The chemical problem at this site is to cover a greasy patch between helices while satisfying the polar and charged groups around it. The target is a bacterial guanosine polyphosphate synthetase/pyrophosphohydrolase, possibly just one domain of it, and the binder is an antibody Fv. All structures and binding effects here are inferred by computation, not observed.

Target: MSEQTSTPKLTDLFSHALVYAERKHHSQARKGGDIPYVGHLLSVAALVINDGGSEAQAIAALLHDAVEDQGGPPTLDEIRTKFVLV

Starting design: VH: QVQLVQSGAEVKKPGASVKVSCKASGYTFTDYLLNWVRQATGQGLEWMGGMLAEIGMIGYAQKFQGRVTMTTNTAISTAYMELSSLRSEDTAVYYCVRPAYYNFNNPNKKLKEPWGQGTLVTVSS VL: QSVLTQPPSASGTPGQRVTISCSGSSSNIEFGIVSWYQQLPGTAPKLLIYSANRRASGVPDRFSGSKSGTSASLAIGGLQSEDEADYYCAASYFEGVLIWVFGGGTRLTVL

In silico complex, binder last:
Amino acid sequence: MSEQTSTPKLTDLFSHALVYAERKHHSQARKGGDIPYVGHLLSVAALVINDGGSEAQAIAALLHDAVEDQGGPPTLDEIRTKFVLV
Amino acid sequence: QVQLVQSGAEVKKPGASVKVSCKASGYTFTDYLLNWVRQATGQGLEWMGGMLAEIGMIGYAQKFQGRVTMTTNTAISTAYMELSSLRSEDTAVYYCVRPAYYNFNNPNKKLKEPWGQGTLVTVSS
Amino acid sequence: QSVLTQPPSASGTPGQRVTISCSGSSSNIEFGIVSWYQQLPGTAPKLLIYSANRRASGVPDRFSGSKSGTSASLAIGGLQSEDEADYYCAASYFEGVLIWVFGGGTRLTVL
């Protein structure tokens, strides 16, 4: 068996989740502004990746719109609590 | 060294339920998607559902929605697929599968995709 | 969420090149992750191609895959008698959650 057991950094699965998130939210903006909603999703996913989160956690960040969105941007602490191992 | 080992064959009556287990070894169980696929004799492959356990994302095929439940016990790296209200057309071999995805950080490594050995479920009166 | 469509059968003689098509949708083929499986009689399926055009470990160079728009294709060059098997395309894609679908399969006969 030659497959590594280490955590992969990112795979095709992440790339496809990224494209899906953009396509799903293509015409959507953040509450209270003109900023495309996907920018929020990208910011959350980037924080997850940069903080050492797994691919699964980064995908969750891209797809978290399935949960009811609160008004305003979430804090870094809220994102880290929900998506990144501390 | 990645392995998926499934529970043994089952014989069930119509209306019963079956719960098939899939024990993973050789990798970090929660980091990877696990799929369930079945195949009746002489028939094609059918995806039943899959789970990305770390984030609780579960997808079920529409055909099985309402009859299938997928769960895990991460302490023993084991996934379960339970199919209820069994019918004779549910007679099939059931597989667990860890899908393989291209890793941009190791582009020259060719992938292997582990499949469980299969579990025959026979539904008969 | 389209069903992936494959021809039910294909055939060729040793040495020929055979292609097997897989038609889907933009959701599953165009924007999804396409794979191909070989299933020999009495065995579990074996991954041949992942990410549309990448060969899995242990798969000979004569197997190749491609994808364009909503269609994917498996090509088998230098056909050998051992290639007689069932072949399935599959796609992984997101629609709220991650979905995996299979084509109906193609029975390849080597004449």
């Amino acid at each position: 068996m030659s497959e590594q057991t280490s955590t992969p950094k990112l795979t095709d699965l992440f790339s496809h989740a990224l494209v899906y998130a953009e396509r799903k939210h293509h015409s959507q903006a953040r509450k209270g502004g003109d900023i495309p909603y996907v920018g929020h999703l990208l910011s959350v996913a980037a924080l997850v990746i940069n903080d050492g989160g797994s691919e699964a956690q980064a995908i969750a960040a891209l797809l978290h719109d399935a949960v009811e969105d609160q008004g305003g941007p979430p804090t870094l602490d809220e994102i880290r609590t929900k998506f990144v191992l501390v | 060294q990645v392995q998926l080992v499934q529970s043994g064959a089952e014989v069930k009556k119509p209306g019963a339920s079956v719960k098939v287990s899939c024990k993973a070894s050789g990798y970090t169980f929660t980091d990877y998607l696990l799929n369930w696929v079945r195949q009746a004799t002489g028939q094609g492959l059918e995806w039943m559902g899959g789970m990305l356990a770390e984030i609780g994302m579960i997808g079920y095929a529409q055909k099985f929605q309402g009859r299938v439940t997928m769960t895990t016990n991460t302490a023993i790296s084991t996934a379960y697929m339970e199919l209820s209200s069994l019918r004779s057309e549910d007679t099939a071999v059931y597989y667990c599968v860890r899908p393989a995805y291209y890793n941009f950080n190791n582009p020259n490594k060719k992938l292997k995709e582990p499949w469980g050995q299969g579990t025959l479920v026979t539904v008969s009166s | 969420q389209s069903v992936l469509t494959q021809p039910p059968s294909a055939s060729g003689t040793p040495g020929q090149r055979v292609t097997i098509s897989c038609s889907g949708s933009s959701s599953n083929i165009e924007f999804g992750i396409v794979s191909w499986y070989q299933q020999l009689p009495g065995t579990a399926p074996k991954l041949l191609i992942y990410s549309a055009n990448r060969r899995a470990s242990g798969v000979p160079d004569r197997f190749s895959g491609s994808k364009s728009g909503t269609s994917a294709s498996l090509a088998i060059g230098g056909l050998q008698s051992e290639d007689e098997a069932d072949y399935y395309c599959a796609a992984s894609y997101f629609e709220g959650v991650l979905i995996w679908v299979f084509g109906g399969g193609t029975r390849l006969t080597v004449l």

Numbering is sequential along each chain rather than by an antibody scheme. Binder residues carry VH or VL, and unlabelled residues are the target's. Initially, VL Phe94 sits among Leu13, His16, Ala17, Tyr20, Ile59 and Leu63, CDR-H2 covers Ala56 and Ala60, and CDR-H3 runs past Asp12. Each step mutates the current lead, at first the starting design, in several places at once, so explanations for individual residues are inferences.

Step 1 is VH D31M/I55V/Y101K/Y102A. VH Asp31 has no stable contact, VH Ile55 covers Ala56 and Ala60, VH Tyr101 lies against Thr11 and Leu13, and VH Tyr102 pairs backbones with Asp12. The variant ranks far lower and cannot be placed reliably on the target. Thinning several nonpolar contacts together may be responsible.

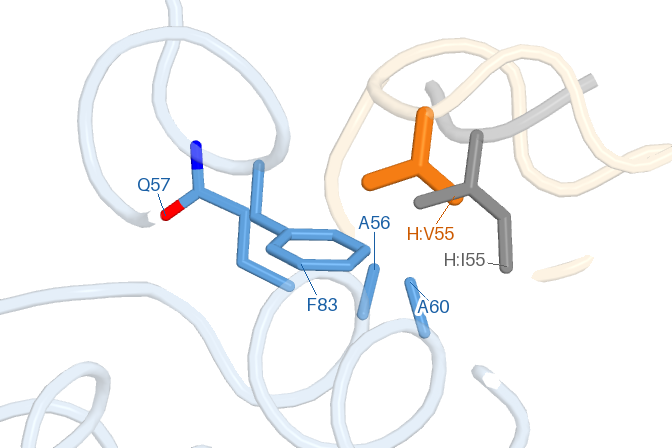
VH I55V near Ala56, Gln57 and Ala60, with the old side chain gray, the new one orange and target residues blue. These views use one predicted model apiece and draw its polar contacts as dashes; the text goes by what most predictions agree on, which may be fewer bonds.

Step 2 combines VH Y101R/Y102H, the tyrosines along Thr11 to Leu13, with VL G96E/L98F. The VL Gly96 backbone hydrogen-bonds to Tyr20, and VL Leu98 touches Leu13. Computed binding goes down sharply. No dependable complex emerges, though disturbing two partners of Leu13 is a plausible cause.

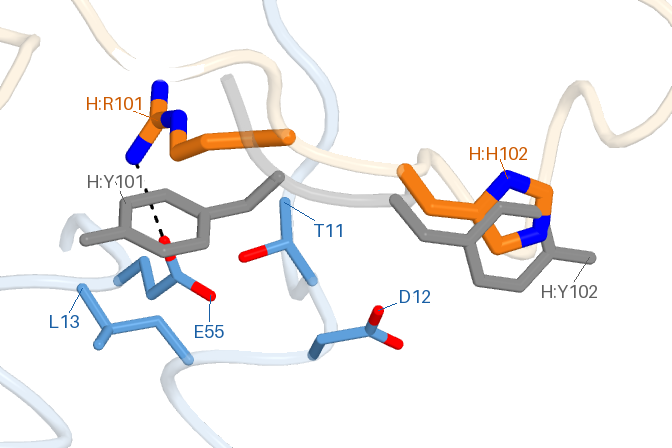
VH Y101R/Y102H beside Thr11, Asp12, Leu13 and Glu55.

Step 3 makes VH F104P/N105S and VL F31D/G96E. VH Phe104 rests on Asp12 and Ser15, VH Asn105 grazes Lys9 and Leu10, and VL Phe31 covers Val19 and Arg23. This set is predicted to diminish binding. VL Asp31 and VL Glu96 form salt bridges with Arg23 and Lys24, respectively, but both aromatic contacts go, as does the hydrogen bond from VL Gly32 to His16. The ion pairs apparently cannot repay those losses.

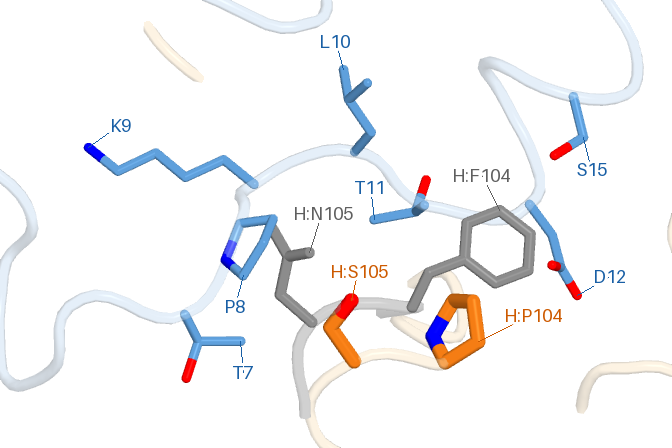
VH F104P/N105S along Thr7 to Asp12 and Ser15.

Step 4 tries VH D31H/I55W/Y102N with VL I33N. VH Ile55 lies over the two alanines, and VL Ile33 touches Asp12, Leu13 and His16. By the model, the result is much less likely to bind, and its placement is uncertain. Tryptophan may fit poorly, while asparagine would remove nonpolar cover from Leu13.

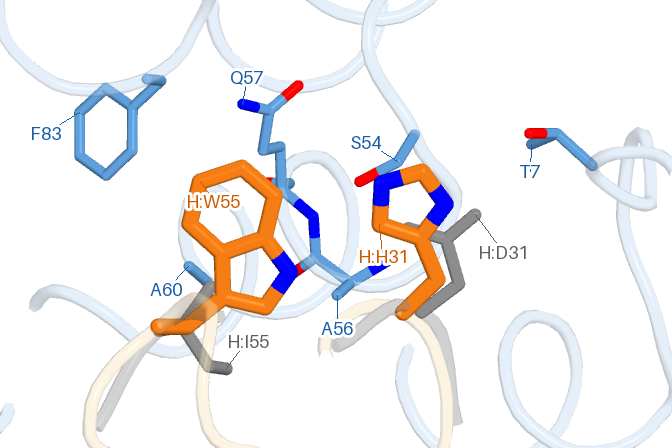
VH I55W/D31H, laid onto the earlier design's pose, with Ser54, Ala56, Gln57 and Ala60.

In step 5, VH G26S/F104H/N105I accompanies VL S51L. VH Phe104 leans on Asp12, to which VL Ser51 hydrogen-bonds. The design ranks far lower, with no trustworthy binding geometry. Leucine cannot replace a hydroxyl's bond to a carboxylate, which may contribute.

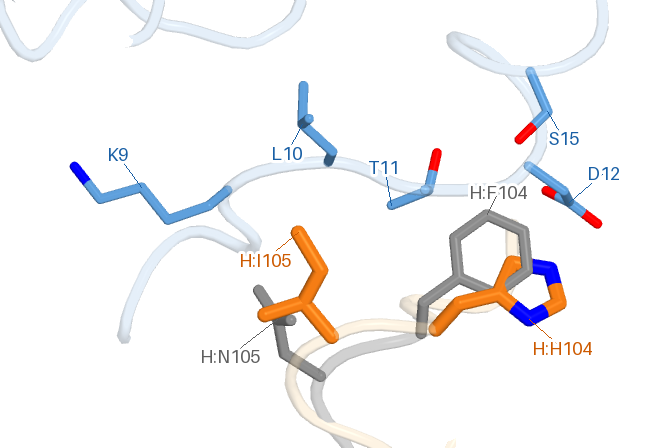
VH F104H/N105I near Lys9, Leu10, Asp12 and Ser15.

Step 6 brings VH D31S/Y101F and VL E95D/G96E. VH Tyr101 contacts Thr11 and Leu13, VL Glu95 brushes Tyr20, and VL Gly96 bonds to it through the backbone. Computed binding goes up, and this becomes the current lead. VH Phe101 preserves the packing, while VL Glu96 keeps the backbone bond and adds a side-chain hydrogen bond to Tyr20 and a salt bridge to Lys24. Those additions are the likeliest explanation, although the same mutation does not rescue steps 2 and 3.

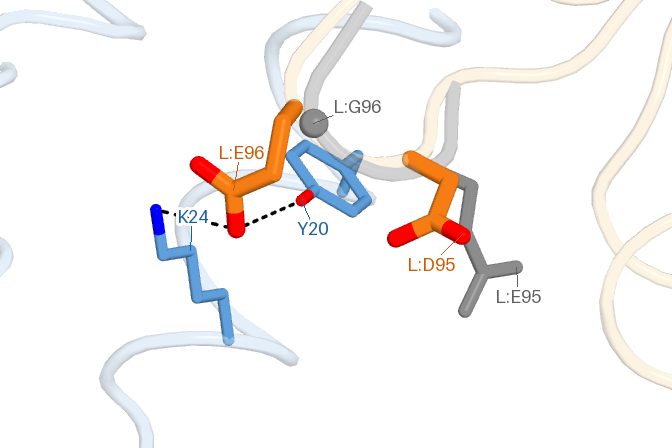
VL G96E/E95D beside Tyr20 and Lys24.

Step 7 applies VH Y27L/F101K and VL S26Y/F31Y. The main contacts involved are VH Phe101 on Thr11 and Leu13, and VL Phe31 on Val19 and Arg23. It ranks lower. VH Lys101 retains its neighbours and gains a salt bridge to Glu55, while VL Tyr31 loses Val19. A ring probably covers Leu13 better than a flexible, charged chain.

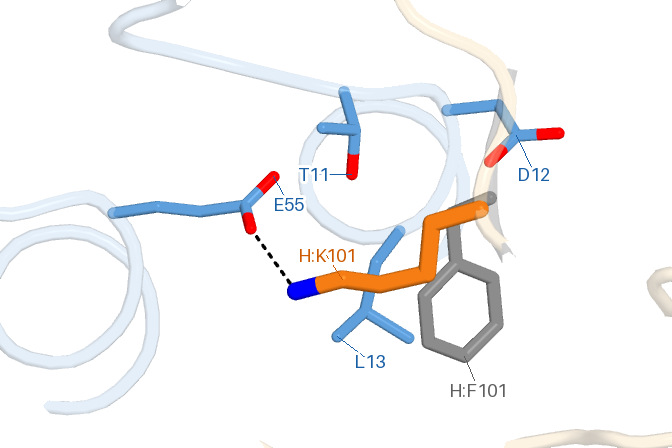
VH F101K among Thr11, Asp12, Leu13 and Glu55.

Step 8 is VH Y32F/Y102F/F104Y plus VL E96N, changing the ring on Asp12, a ring now grazing Leu10, and the partner of Lys24. Computed binding is essentially unchanged, so the current lead stays. VL Asn96 hydrogen-bonds to Tyr20 and Lys24, and VH Tyr104 reaches Thr11 and Ser15. Either a neutral polar group can serve Lys24, or the other gains offset the lost charge.

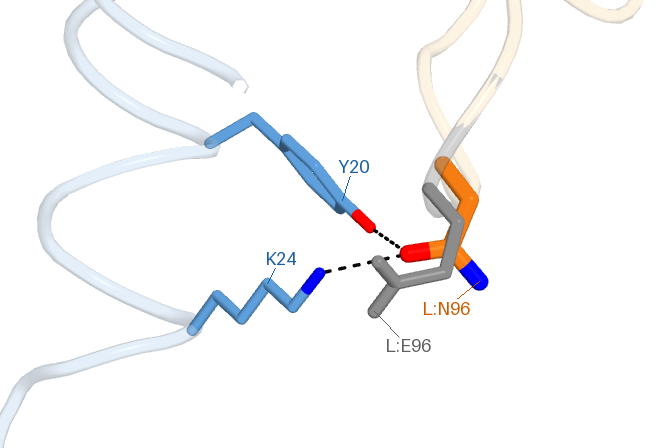
VL E96N with Tyr20 and Lys24.

Step 9 introduces VH L33P/Y102D/F104Y and VL F31Y. VH Leu33 has no lasting contact, VH Tyr102 lies on Asp12, VH Phe104 skims Leu10, and VL Phe31 covers Val19 and Arg23. The combination is predicted to boost binding and becomes the current lead. VH Pro33 now meets Leu13, VH Asp102 gains another backbone-mediated bond to Asp12, and VH Tyr104 and VH Asn103 settle against Asp12 and Thr11, respectively. VL Tyr31 keeps both neighbours. Fuller burial of Leu13 and a better-seated CDR-H3 could each help.

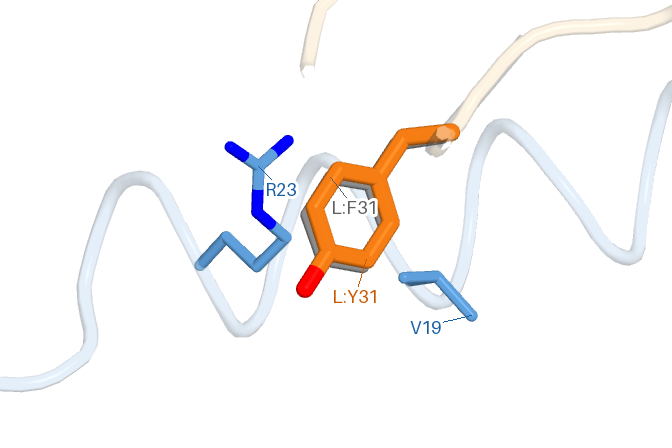
VL F31Y against Val19 and Arg23.

Step 10 makes VH L52V/E54D/F101L/N103D. The first two positions touch Ala56, with VH Glu54 also hydrogen-bonding to Ser54, and the other two touch Thr11. Computed binding drops steeply. The shortened CDR-H2 side chains scarcely reach the target and VH Asp103 loses contact, while VH Leu101 still packs. Lost reach looks like a large part of the cost.

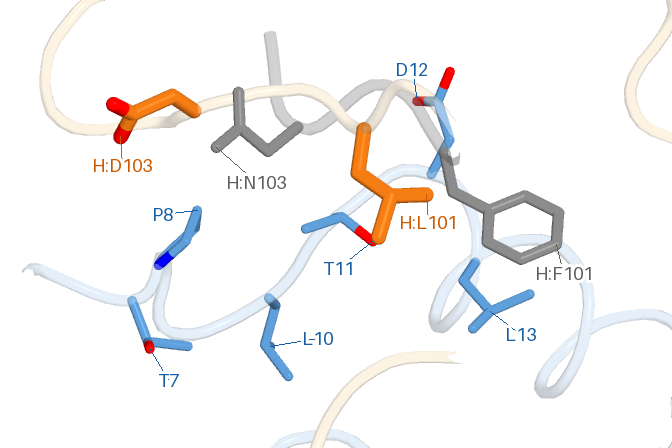
VH F101L/N103D near Thr11, Asp12 and Leu13.

Step 11 pairs VH E54D/I55V/D102E with VL G32N, altering contacts around Ala56 and Asp12 and the glycine whose backbone bonds to His16. This variant ranks far lower. VL Asn32 only brushes His16, but the VL Tyr31 backbone takes over that bond. VH Asp54 holds Ser54 while losing Ala56. These modest changes do not explain so large a fall.

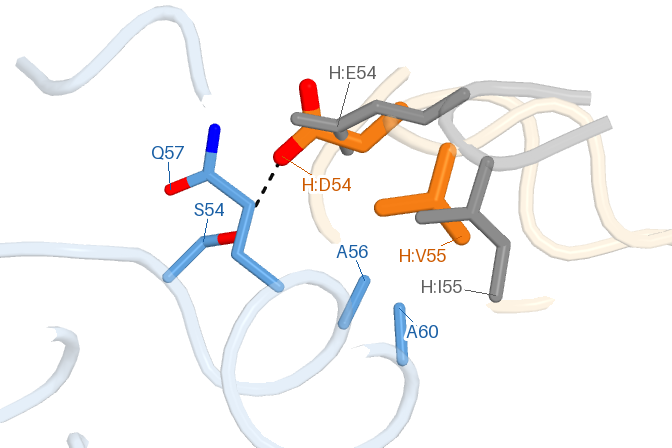
VH I55V/E54D beside Ser54, Ala56, Gln57 and Ala60.

Step 12 tests VH F101Y/L111Q and VL S92A/W100Q. Of these positions, only VH Phe101 consistently touches the target, at Thr11 and Leu13. The design ranks about level and is not kept. VH Tyr101 still covers Leu13, suggesting that either ring serves.

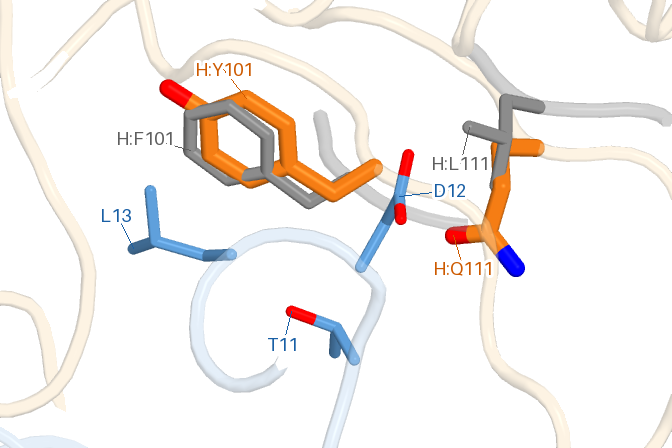
VH F101Y/L111Q with Thr11, Asp12 and Leu13.

Step 13 carries VH E54I/D102E/N105E and VL I33G. The VH residues engage Ser54, Asp12 and Pro8, respectively, and VL Ile33 spans Asp12, Leu13 and His16. The model finds binding less likely. VH Glu105 gains a salt bridge to Lys9, but the Ser54 bond and the VL Ile33 packing disappear, and VH Glu102 puts its negative charge near Asp12. Together these probably outweigh the bridge.

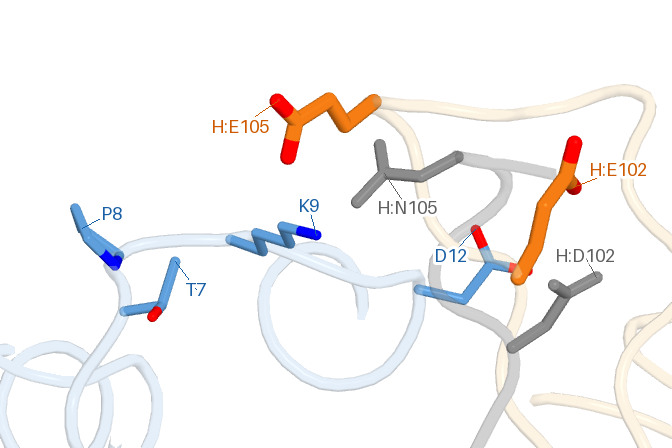
VH D102E/N105E near Pro8, Lys9 and Asp12.

Step 14 is VH I55F/N103G/N105L with VL F94T. It replaces partners of Ala56, Thr11 and Pro8, along with the ring lodged among Leu13, Tyr20, Ile59 and Leu63. Computed binding goes down greatly, and the model settles on no convincing arrangement. Threonine would presumably leave much of that hydrophobic pocket empty.

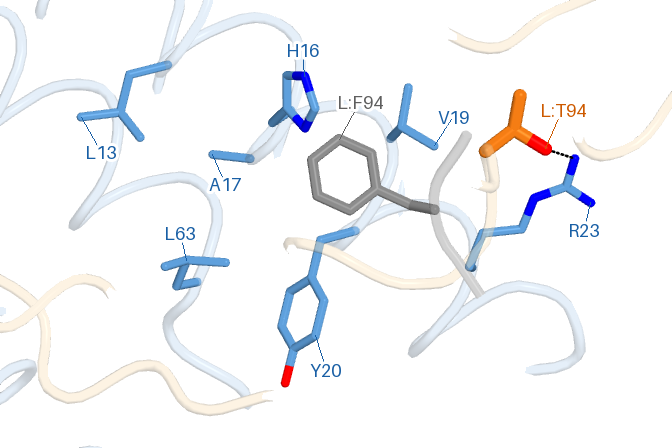
VL F94T among Leu13, His16, Ala17, Tyr20 and Leu63.

In step 15, VH E54D/N103D/L111G joins VL Y31D, affecting the Ser54 bond, the Thr11 contact and the ring over Val19 and Arg23. The mutations are predicted to diminish binding greatly. VL Asp31 forms a salt bridge with Arg23 but leaves Val19, and VH Asp54 misses Ser54. As in step 3, an ion pair seems insufficient to offset lost contacts.

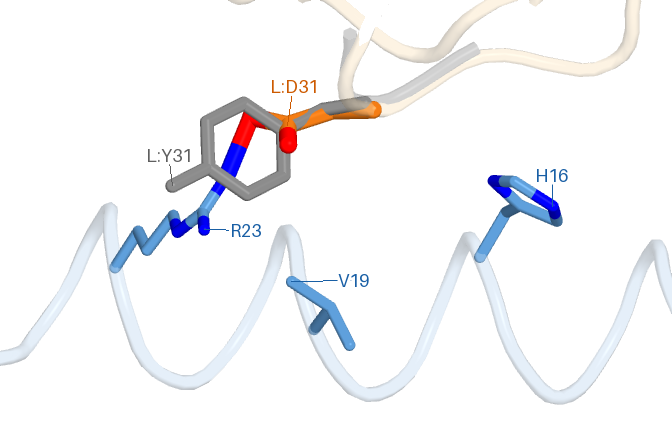
VL Y31D beside His16, Val19 and Arg23.

Step 16 combines VH E54S/D102Y with VL Y31W/D95M. The outgoing residues bond to Ser54 and Asp12, cover Val19 and Arg23, and graze Tyr20. It ranks far lower. The binder shifts, VH Ser54 loses the hydrogen bond, and VL Trp31 keeps Arg23 but not Val19. A loosened CDR-H2 may again contribute, though the shift makes the cause hard to assign.

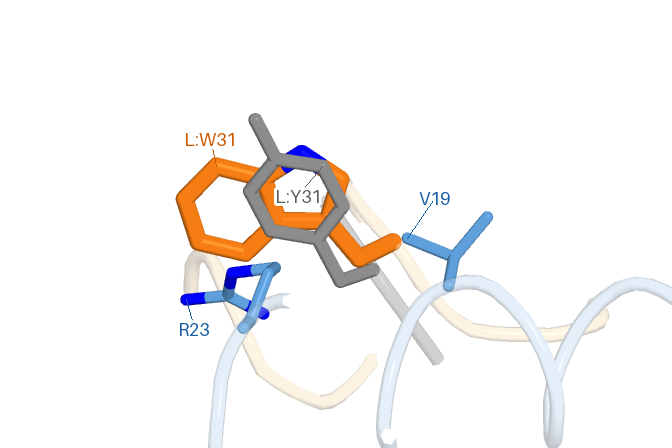
VL Y31W with Val19 and Arg23.

Step 17 makes VH I55F/M57L and VL F94W/L98F. VH Ile55 covers Ala56, Gln57 and Ala60, VH Met57 skims Ile59, Leu63 and His64, and both VL residues touch Leu13. Computed binding goes down. VL Trp94 keeps the pocket contacts and bonds to the Leu13 backbone, and VH Leu57 packs more closely. However, VH Phe55 retains only Gln57, VH Glu54 disengages, and VL Ile33 loses Leu13. The added bulk may push neighbouring residues off the target.

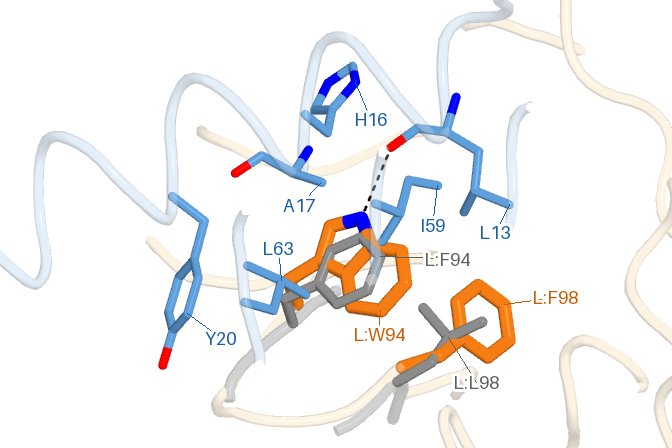
VL F94W/L98F among Leu13, His16, Tyr20, Ile59 and Leu63.

The best design overall comes from step 9 and includes the step 6 mutations, giving VH D31S/L33P/Y101F/Y102D/F104Y and VL F31Y/E95D/G96E. It ranks far higher than the start, with moderate confidence in its predicted interface.

Final design: VH: QVQLVQSGAEVKKPGASVKVSCKASGYTFTSYPLNWVRQATGQGLEWMGGMLAEIGMIGYAQKFQGRVTMTTNTAISTAYMELSSLRSEDTAVYYCVRPAFDNYNNPNKKLKEPWGQGTLVTVSS VL: QSVLTQPPSASGTPGQRVTISCSGSSSNIEYGIVSWYQQLPGTAPKLLIYSANRRASGVPDRFSGSKSGTSASLAIGGLQSEDEADYYCAASYFDEVLIWVFGGGTRLTVL

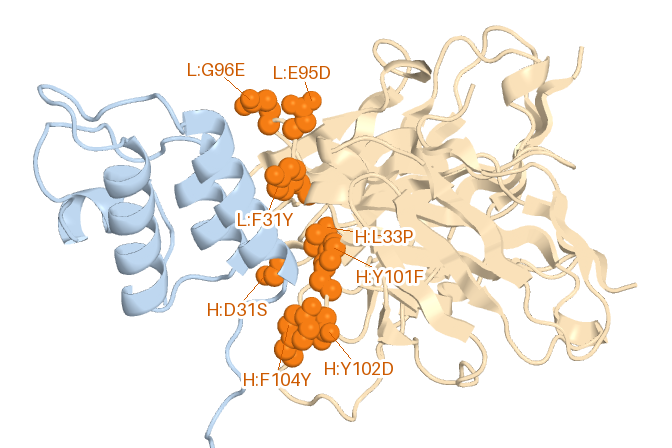
The final complex, with the target pale blue, the binder pale orange and side chains that differ from the start as orange spheres.

For this target, the predictions favor a nonpolar enclosure around Leu13: VL Phe94 in the pocket, supported by VL Ile33, VL Leu98, VH Pro33 and phenylalanine or tyrosine at VH 101. Around Ala56 they favor VH Leu52, VH Ile55 and the full reach of VH Glu54. Every variant replacing one of those three ranks lower, though always alongside other mutations.

At the rim, the preferred partners are the VH 102 backbone and VL Ser51 for Asp12, the VL Gly32 backbone for His16, phenylalanine or tyrosine at VL 31 for Val19 and Arg23, and glutamate or perhaps asparagine at VL 96 for Tyr20 and Lys24. The predictions argue against shortening the CDR-H2 contacts, enlarging several core side chains together, and giving up aromatic packing to gain a salt bridge.